The binding site on this target, the C-terminal cupin domain of a type II phosphomannose isomerase from a Candidatus Woesearchaeota archaeon, posed a problem of mixed chemistry. It was mostly β-strand surface, with aliphatic and aromatic side chains lying among polar and charged ones. A helical partner had to cover the nonpolar groups without stranding the polar ones away from water. All structures and binding outcomes described here were computed, not measured.

Target sequence: MKNQDFYSEKRPWGGYTLFADNEQCSVKILEVSGQLSLQSHNYREESWYVVSGKVEVLLGPVFADLDEIKKNLETVELNVGENIFIPVKHIHTMKNLGEKSALILEVSKGEYKEDDIIRYEDIYGRVK

Starting design, a 63-residue minibinder: MSEEELDELIKKEIRKQARKIVKFLKKNGVKFTKKDKKRFKEYMKEYGVSDEKIEELMELLDQ

Computed backbone of the complex, before any changes:
């Protein structure tokens, strides 16, 4: 059983378990109970596959102007077995639509650097 | 969900969707190291995926 344990982290939106992390890619299982922060990646692309549950994904290109971002964000609902590709420099988030957490398989490729992740305020004006 | 409950759910769903998951990994250019492959195979075996099925899935991933 030596070195069979996977690294895991808890997050406000749920958590993840790291299955593989090598020079070519990372593979995680996300447990999504809430909603991830709205973010983009400068150097990494991702794909999300729904293993269990149901999620709403927001996805769109990055623009300097927030109004342009809002105009170009698309909403996609993903069910078990469906997937979505998230290119570099695309704003994205995911929200659990079910009563139980969604399980999402995430593949990420590209360079990990300190300025890779950019996080955005909630542009839908969610009430506190 | 406890870590044990989450692990069991992941293993159950991987077993149910194994081929589709492997096709997704392949489509996205996932390259498992030898260590990654060994861990993935052991994981599948632990929860009752046959050796024959595991070989089929690993061949699919490597195509």

In the starting model, the binder's first helix lay across target Y49, V51, L103, L105 and V107. A loop passed over target N22, and the second helix reached target F6 and F19. Each step was made on the best design so far and compared with it.

## Step 1: D36Y

D36Y, in the binder's second helix, was predicted to be very harmful. The aspartate had rested against target A20 and hydrogen-bonded to target N22, whereas the tyrosine variant could not be placed on the target with confidence. The ring may have been too bulky, or unable to reproduce that bond.

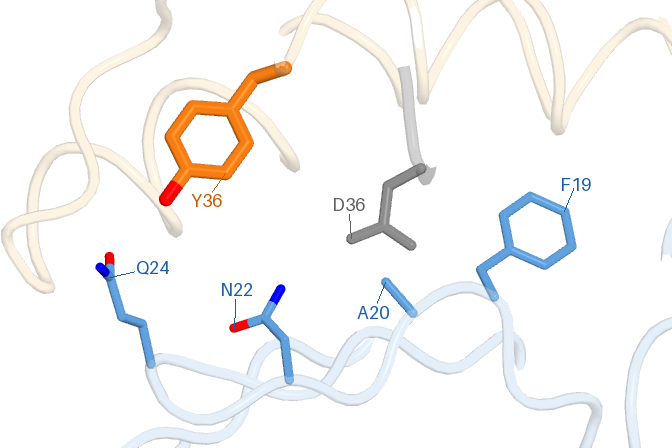
D36Y overlaid on the earlier pose near target F19, A20, N22 and Q24, with the old side chain gray, the new one orange and target residues blue. Dashes in these pictures mark polar contacts in a single prediction; some don't hold up in repeat predictions, and the text doesn't count them.

## Step 2: D36L

D36L also ranked far lower, and it gave no reliable binding mode. Leucine is much closer to aspartate in size, but its side chain cannot hydrogen-bond to target N22. Together, the two variants suggested that this position needed a compact polar group, and D36 was retained.

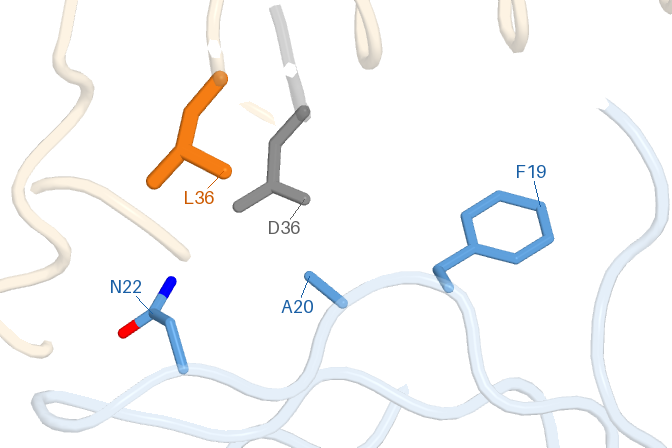
D36L overlaid on the earlier pose beside target F19, A20 and N22.

## Step 3: E13L

In the first helix, E13L was predicted to be harmless but brought no benefit. Leucine touched target S52 just as glutamate had, so the charge appeared dispensable. Elsewhere, binder F32 gained contact with target F19 and binder Y43 lost contact with target F6. The substitution was not carried forward.

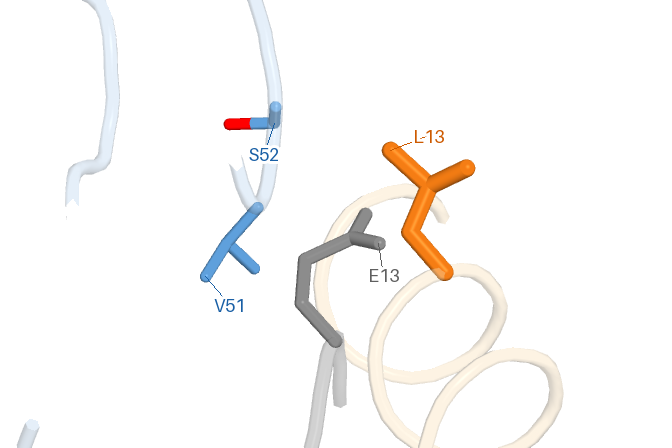
E13L next to target V51 and S52.

## Step 4: K31S and F32R

The loop substitutions K31S and F32R were together predicted to diminish binding sharply. K31 had touched target Q24 and bonded through its backbone to target N22, while F32 had covered target A20. The variant's placement was uncertain. A charged arginine might sit poorly against alanine, or serine might alter the loop, but the effects could not be separated.

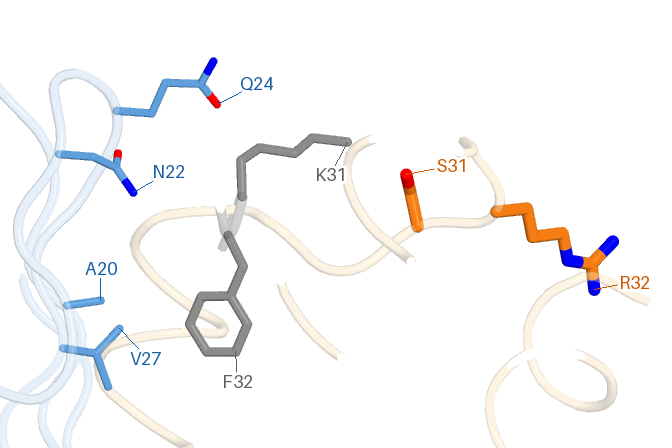
K31S and F32R overlaid on the earlier pose near target A20, N22, Q24 and V27.

## Step 5: F24L

F24L, in the first helix, ranked far lower. The phenylalanine had spread across target S47, W48, Y49, N83, L105 and V107, and leucine reached only Y49 and L105. Hydrophobicity alone therefore seemed insufficient, probably because this patch called for the breadth of a flat ring.

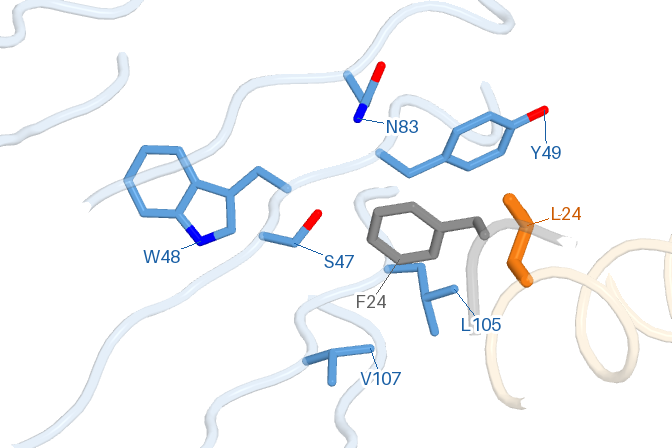
F24L among target S47, W48, Y49, N83, L105 and V107.

## Step 6: E42K and E46N

E42K and E46N, both in the second helix, were jointly predicted to boost binding. Neither glutamate had made a persistent contact, but K42 now lay against target D5 and N46 against target F6. Removing negative charge and adding a lysine near an aspartate plausibly improved the electrostatics, although neither substitution could be credited alone. This variant became the best design so far.

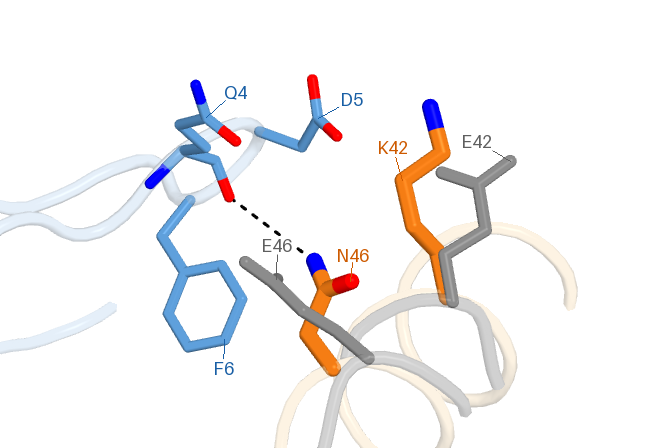
E42K and E46N near target Q4, D5 and F6, with the old binder overlaid on the new pose.

## Step 7: I10V

Shortening a first-helix side chain with I10V left the ranking essentially unchanged. Valine preserved the contact with target L103, and binder Y43 additionally touched target L18. Either branched nonpolar residue apparently sufficed here, and I10 was kept.

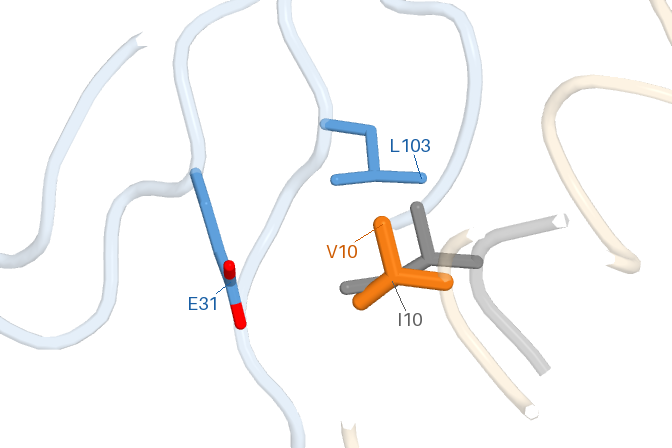
I10V beside target E31 and L103.

## Step 8: Q17A

Q17A, further along the first helix, was predicted to be helpful. Glutamine had leaned on target V51 and hydrogen-bonded to both its backbone and target Y49, whereas alanine only grazed V51. Those lost contacts did not explain the gain. Alanine favors helices, and the glutamine's bonds may not have repaid the cost of immobilizing and desolvating it. Q17A joined E42K and E46N in the best design so far.

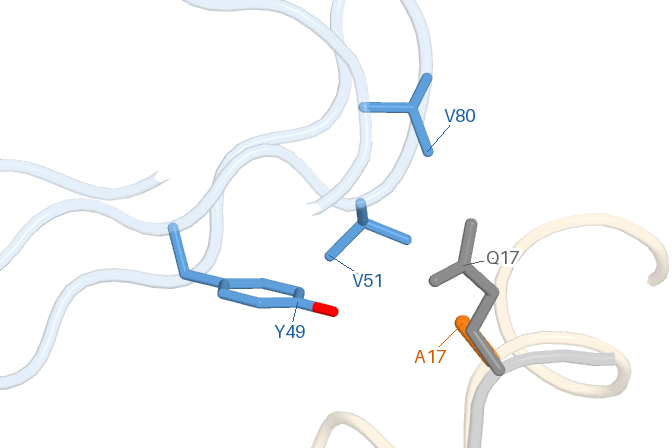
Q17A facing target Y49, V51 and V80.

## Step 9: E13L and N46Y

Combining E13L in the first helix with N46Y in the second was predicted to be neutral. L13 reached target L103 as well as S52, and Y46 reached target M1 as well as F6. Binder Y43 also met target L18. The extra nonpolar contact brought no evident advantage, and neither substitution was adopted.

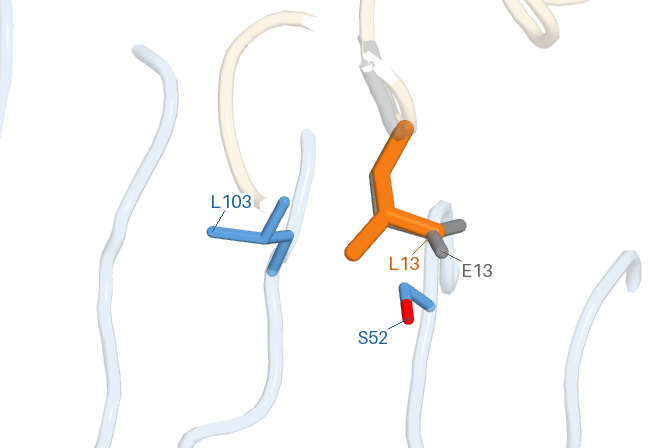
E13L beside target S52 and L103.

## Step 10: L25I

L25I, in the first helix, ranked level with the best design so far. Leucine had touched target V27 and L105, and isoleucine retained only V27. Other contacts were redistributed: binder V30, for example, moved from target V27 to C25. The patch seemed to accommodate a different branching pattern, but L25 stayed.

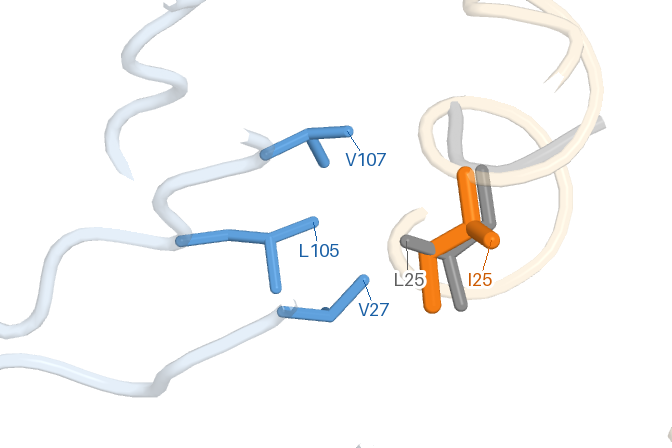
L25I near target V27, L105 and V107.

## Step 11: K23L

K23L was predicted to be harmless and was not kept. Neither lysine nor leucine at this first-helix position engaged the target consistently, which probably explained why the chemistry mattered so little.

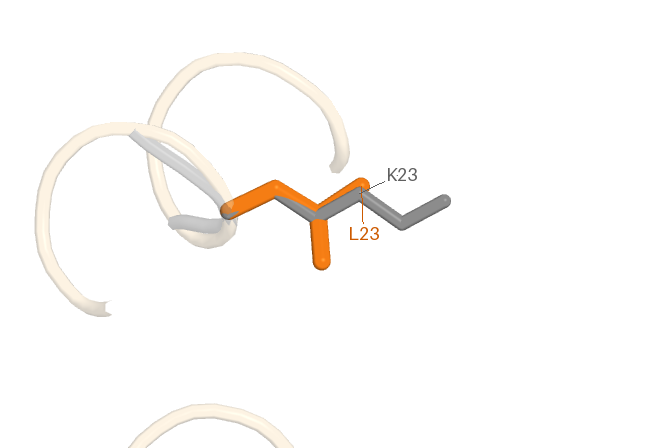
K23L, with no target residue close enough to be drawn.

## Step 12: F24T and V30F

Pairing F24T in the first helix with V30F in the loop was predicted to be severely harmful, and no trustworthy complex emerged. F24 had covered the patch around target Y49 and L105, and V30 had fitted against target V27 and V107. Given step 5, losing the ring at position 24 was a likely cause, though crowding by F30 could also have contributed.

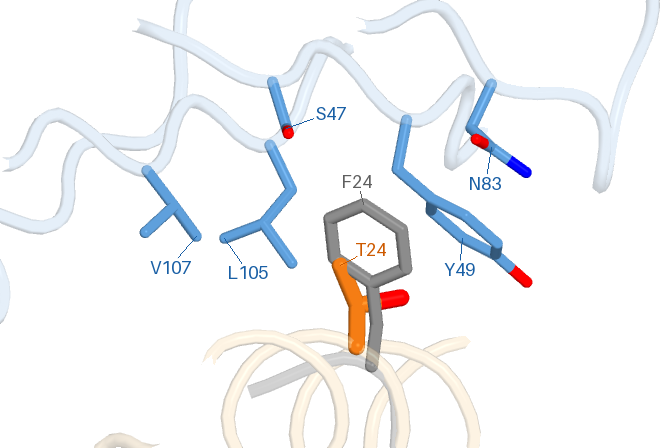
F24T overlaid on the earlier pose among target S47, Y49, N83, L105 and V107.

## Step 13: F24Y

With F24Y, the design ranked far lower. The binder shifted, and the ring left the target Y49 patch for target T17, F19 and I29. Binder N28 lost its hydrogen bond to target S47, while binder E13 and R39 parted from target S52 and F19, respectively. The original site apparently lacked room or a polar partner for the added hydroxyl.

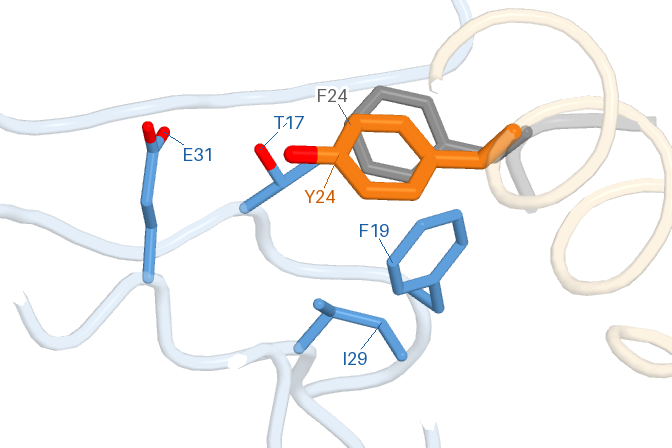
F24Y near target T17, F19, I29 and E31, with the old binder overlaid on the new pose.

## Step 14: K20Y and F24M

K20Y and F24M, a helical turn apart, were predicted to diminish binding greatly. K20 had only brushed target Y49, while F24 had made broad contact with it and its neighbors. The variant had no dependable pose. Flexible methionine may have been a poor replacement for a rigid ring, but a role for Y20 could not be excluded.

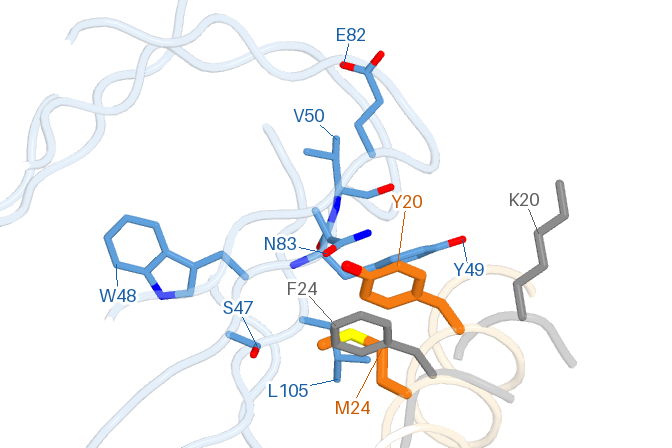
F24M and K20Y overlaid on the earlier pose near target S47, W48, Y49, N83 and L105.

## Step 15: L25H

The prediction for L25H was strongly harmful, and the binder's position became uncertain. Leucine had sat against target V27 and L105, whose side chains offer no hydrogen-bonding partners. Since isoleucine had been tolerated, histidine's polarity or flat shape was the likely difficulty.

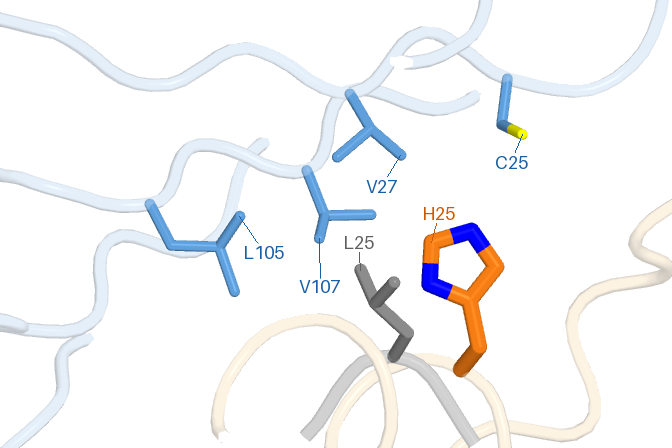
L25H overlaid on the earlier pose near target C25, V27, L105 and V107.

## Step 16: F32L

In the loop, F32L made no appreciable difference to the ranking. Phenylalanine's contact with target A20 gave way to glancing contacts with A20 and N22. Binder I14 gained target I29, and binder M44 lost target F19. An aromatic ring thus seemed unnecessary at position 32, although the substitution was not adopted.

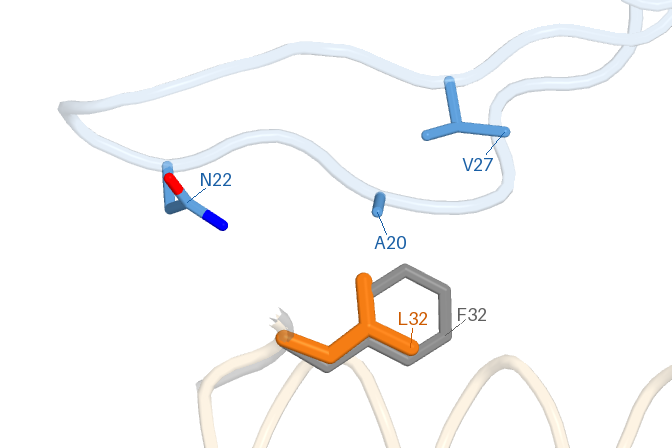
F32L beside target A20, N22 and V27.

## Step 17: K31F

K31F was predicted to be harmless, without improving on the best design so far. The backbone hydrogen bond to target N22 survived, and the ring touched target Q24. New contacts also appeared near the binder's N terminus, including a salt bridge from binder E3 to target K10. This loop position probably contributed mainly through its backbone, and K31 remained.

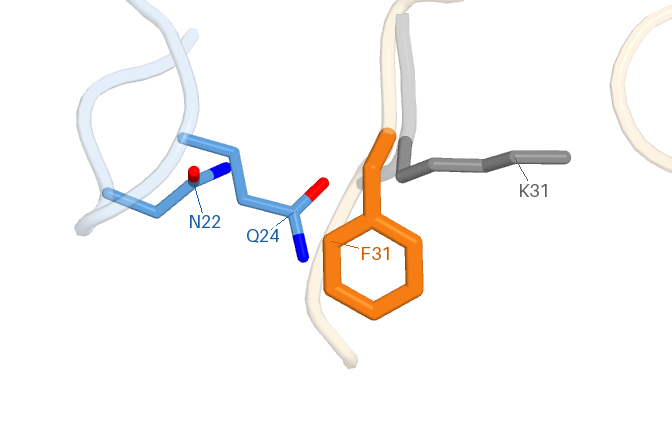
K31F next to target N22 and Q24.

## Step 18: N28Y and R39I

N28Y in the first helix, made with R39I in the second, ranked lower. Y28 kept the backbone bond to target K109, traded the hydrogen bond with target S47 for one with target E45, and lay against target S47, F85, V107 and K109. I39 only skimmed target F19, which arginine had contacted more fully. Binder D36 also lost its bond to the backbone of target D21. The tyrosine's added contacts evidently did not offset the losses, but neither substitution could be blamed alone.

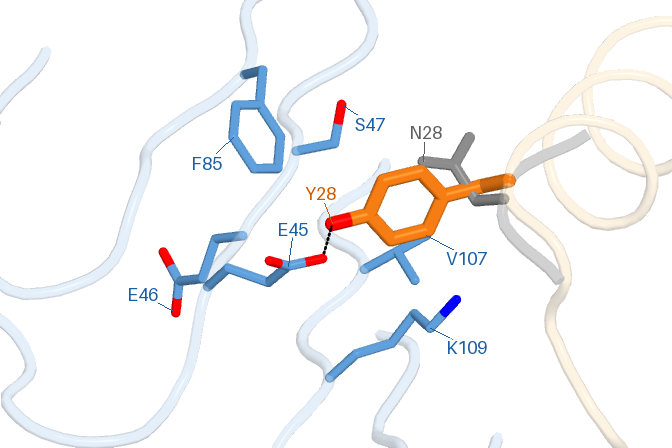
N28Y among target E45, E46, S47, F85, V107 and K109.

The best design overall was the one from step 8, carrying Q17A, E42K and E46N. It ranked far higher than the starting design, and its interface was predicted with confidence.

Final design: MSEEELDELIKKEIRKAARKIVKFLKKNGVKFTKKDKKRFKKYMKNYGVSDEKIEELMELLDQ

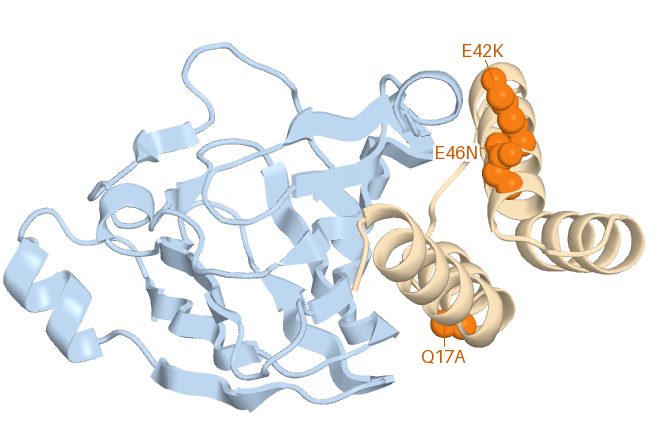
The final complex, with the target pale blue, the binder pale orange and the side chains that differ from the start shown as orange spheres.

The predictions favored a nonpolar first-helix face centered on phenylalanine at binder position 24, over target Y49, L105 and V107. Beside it, position 25 suited leucine or isoleucine against target V27, and position 10 suited isoleucine or valine against target L103. Alanine was preferred to glutamine at position 17, facing target V51.

Around this core, the models favored aspartate at binder position 36, bonded to target N22, and retaining N28 and R39 as a pair. K42 with N46 was preferred to glutamates near target D5 and F6. Binder F40, Y43, M44 and Y47 clustered on target F19 in the final model, though none was varied. Positions 13, 23, 31 and 32 each accepted a different, nonpolar side chain with no predicted gain.

The changes to avoid, according to the predictions, were shrinking or hydroxylating the ring at binder position 24, placing histidine at 25, replacing the aspartate at 36 with leucine or tyrosine, and combining serine at 31 with arginine at 32.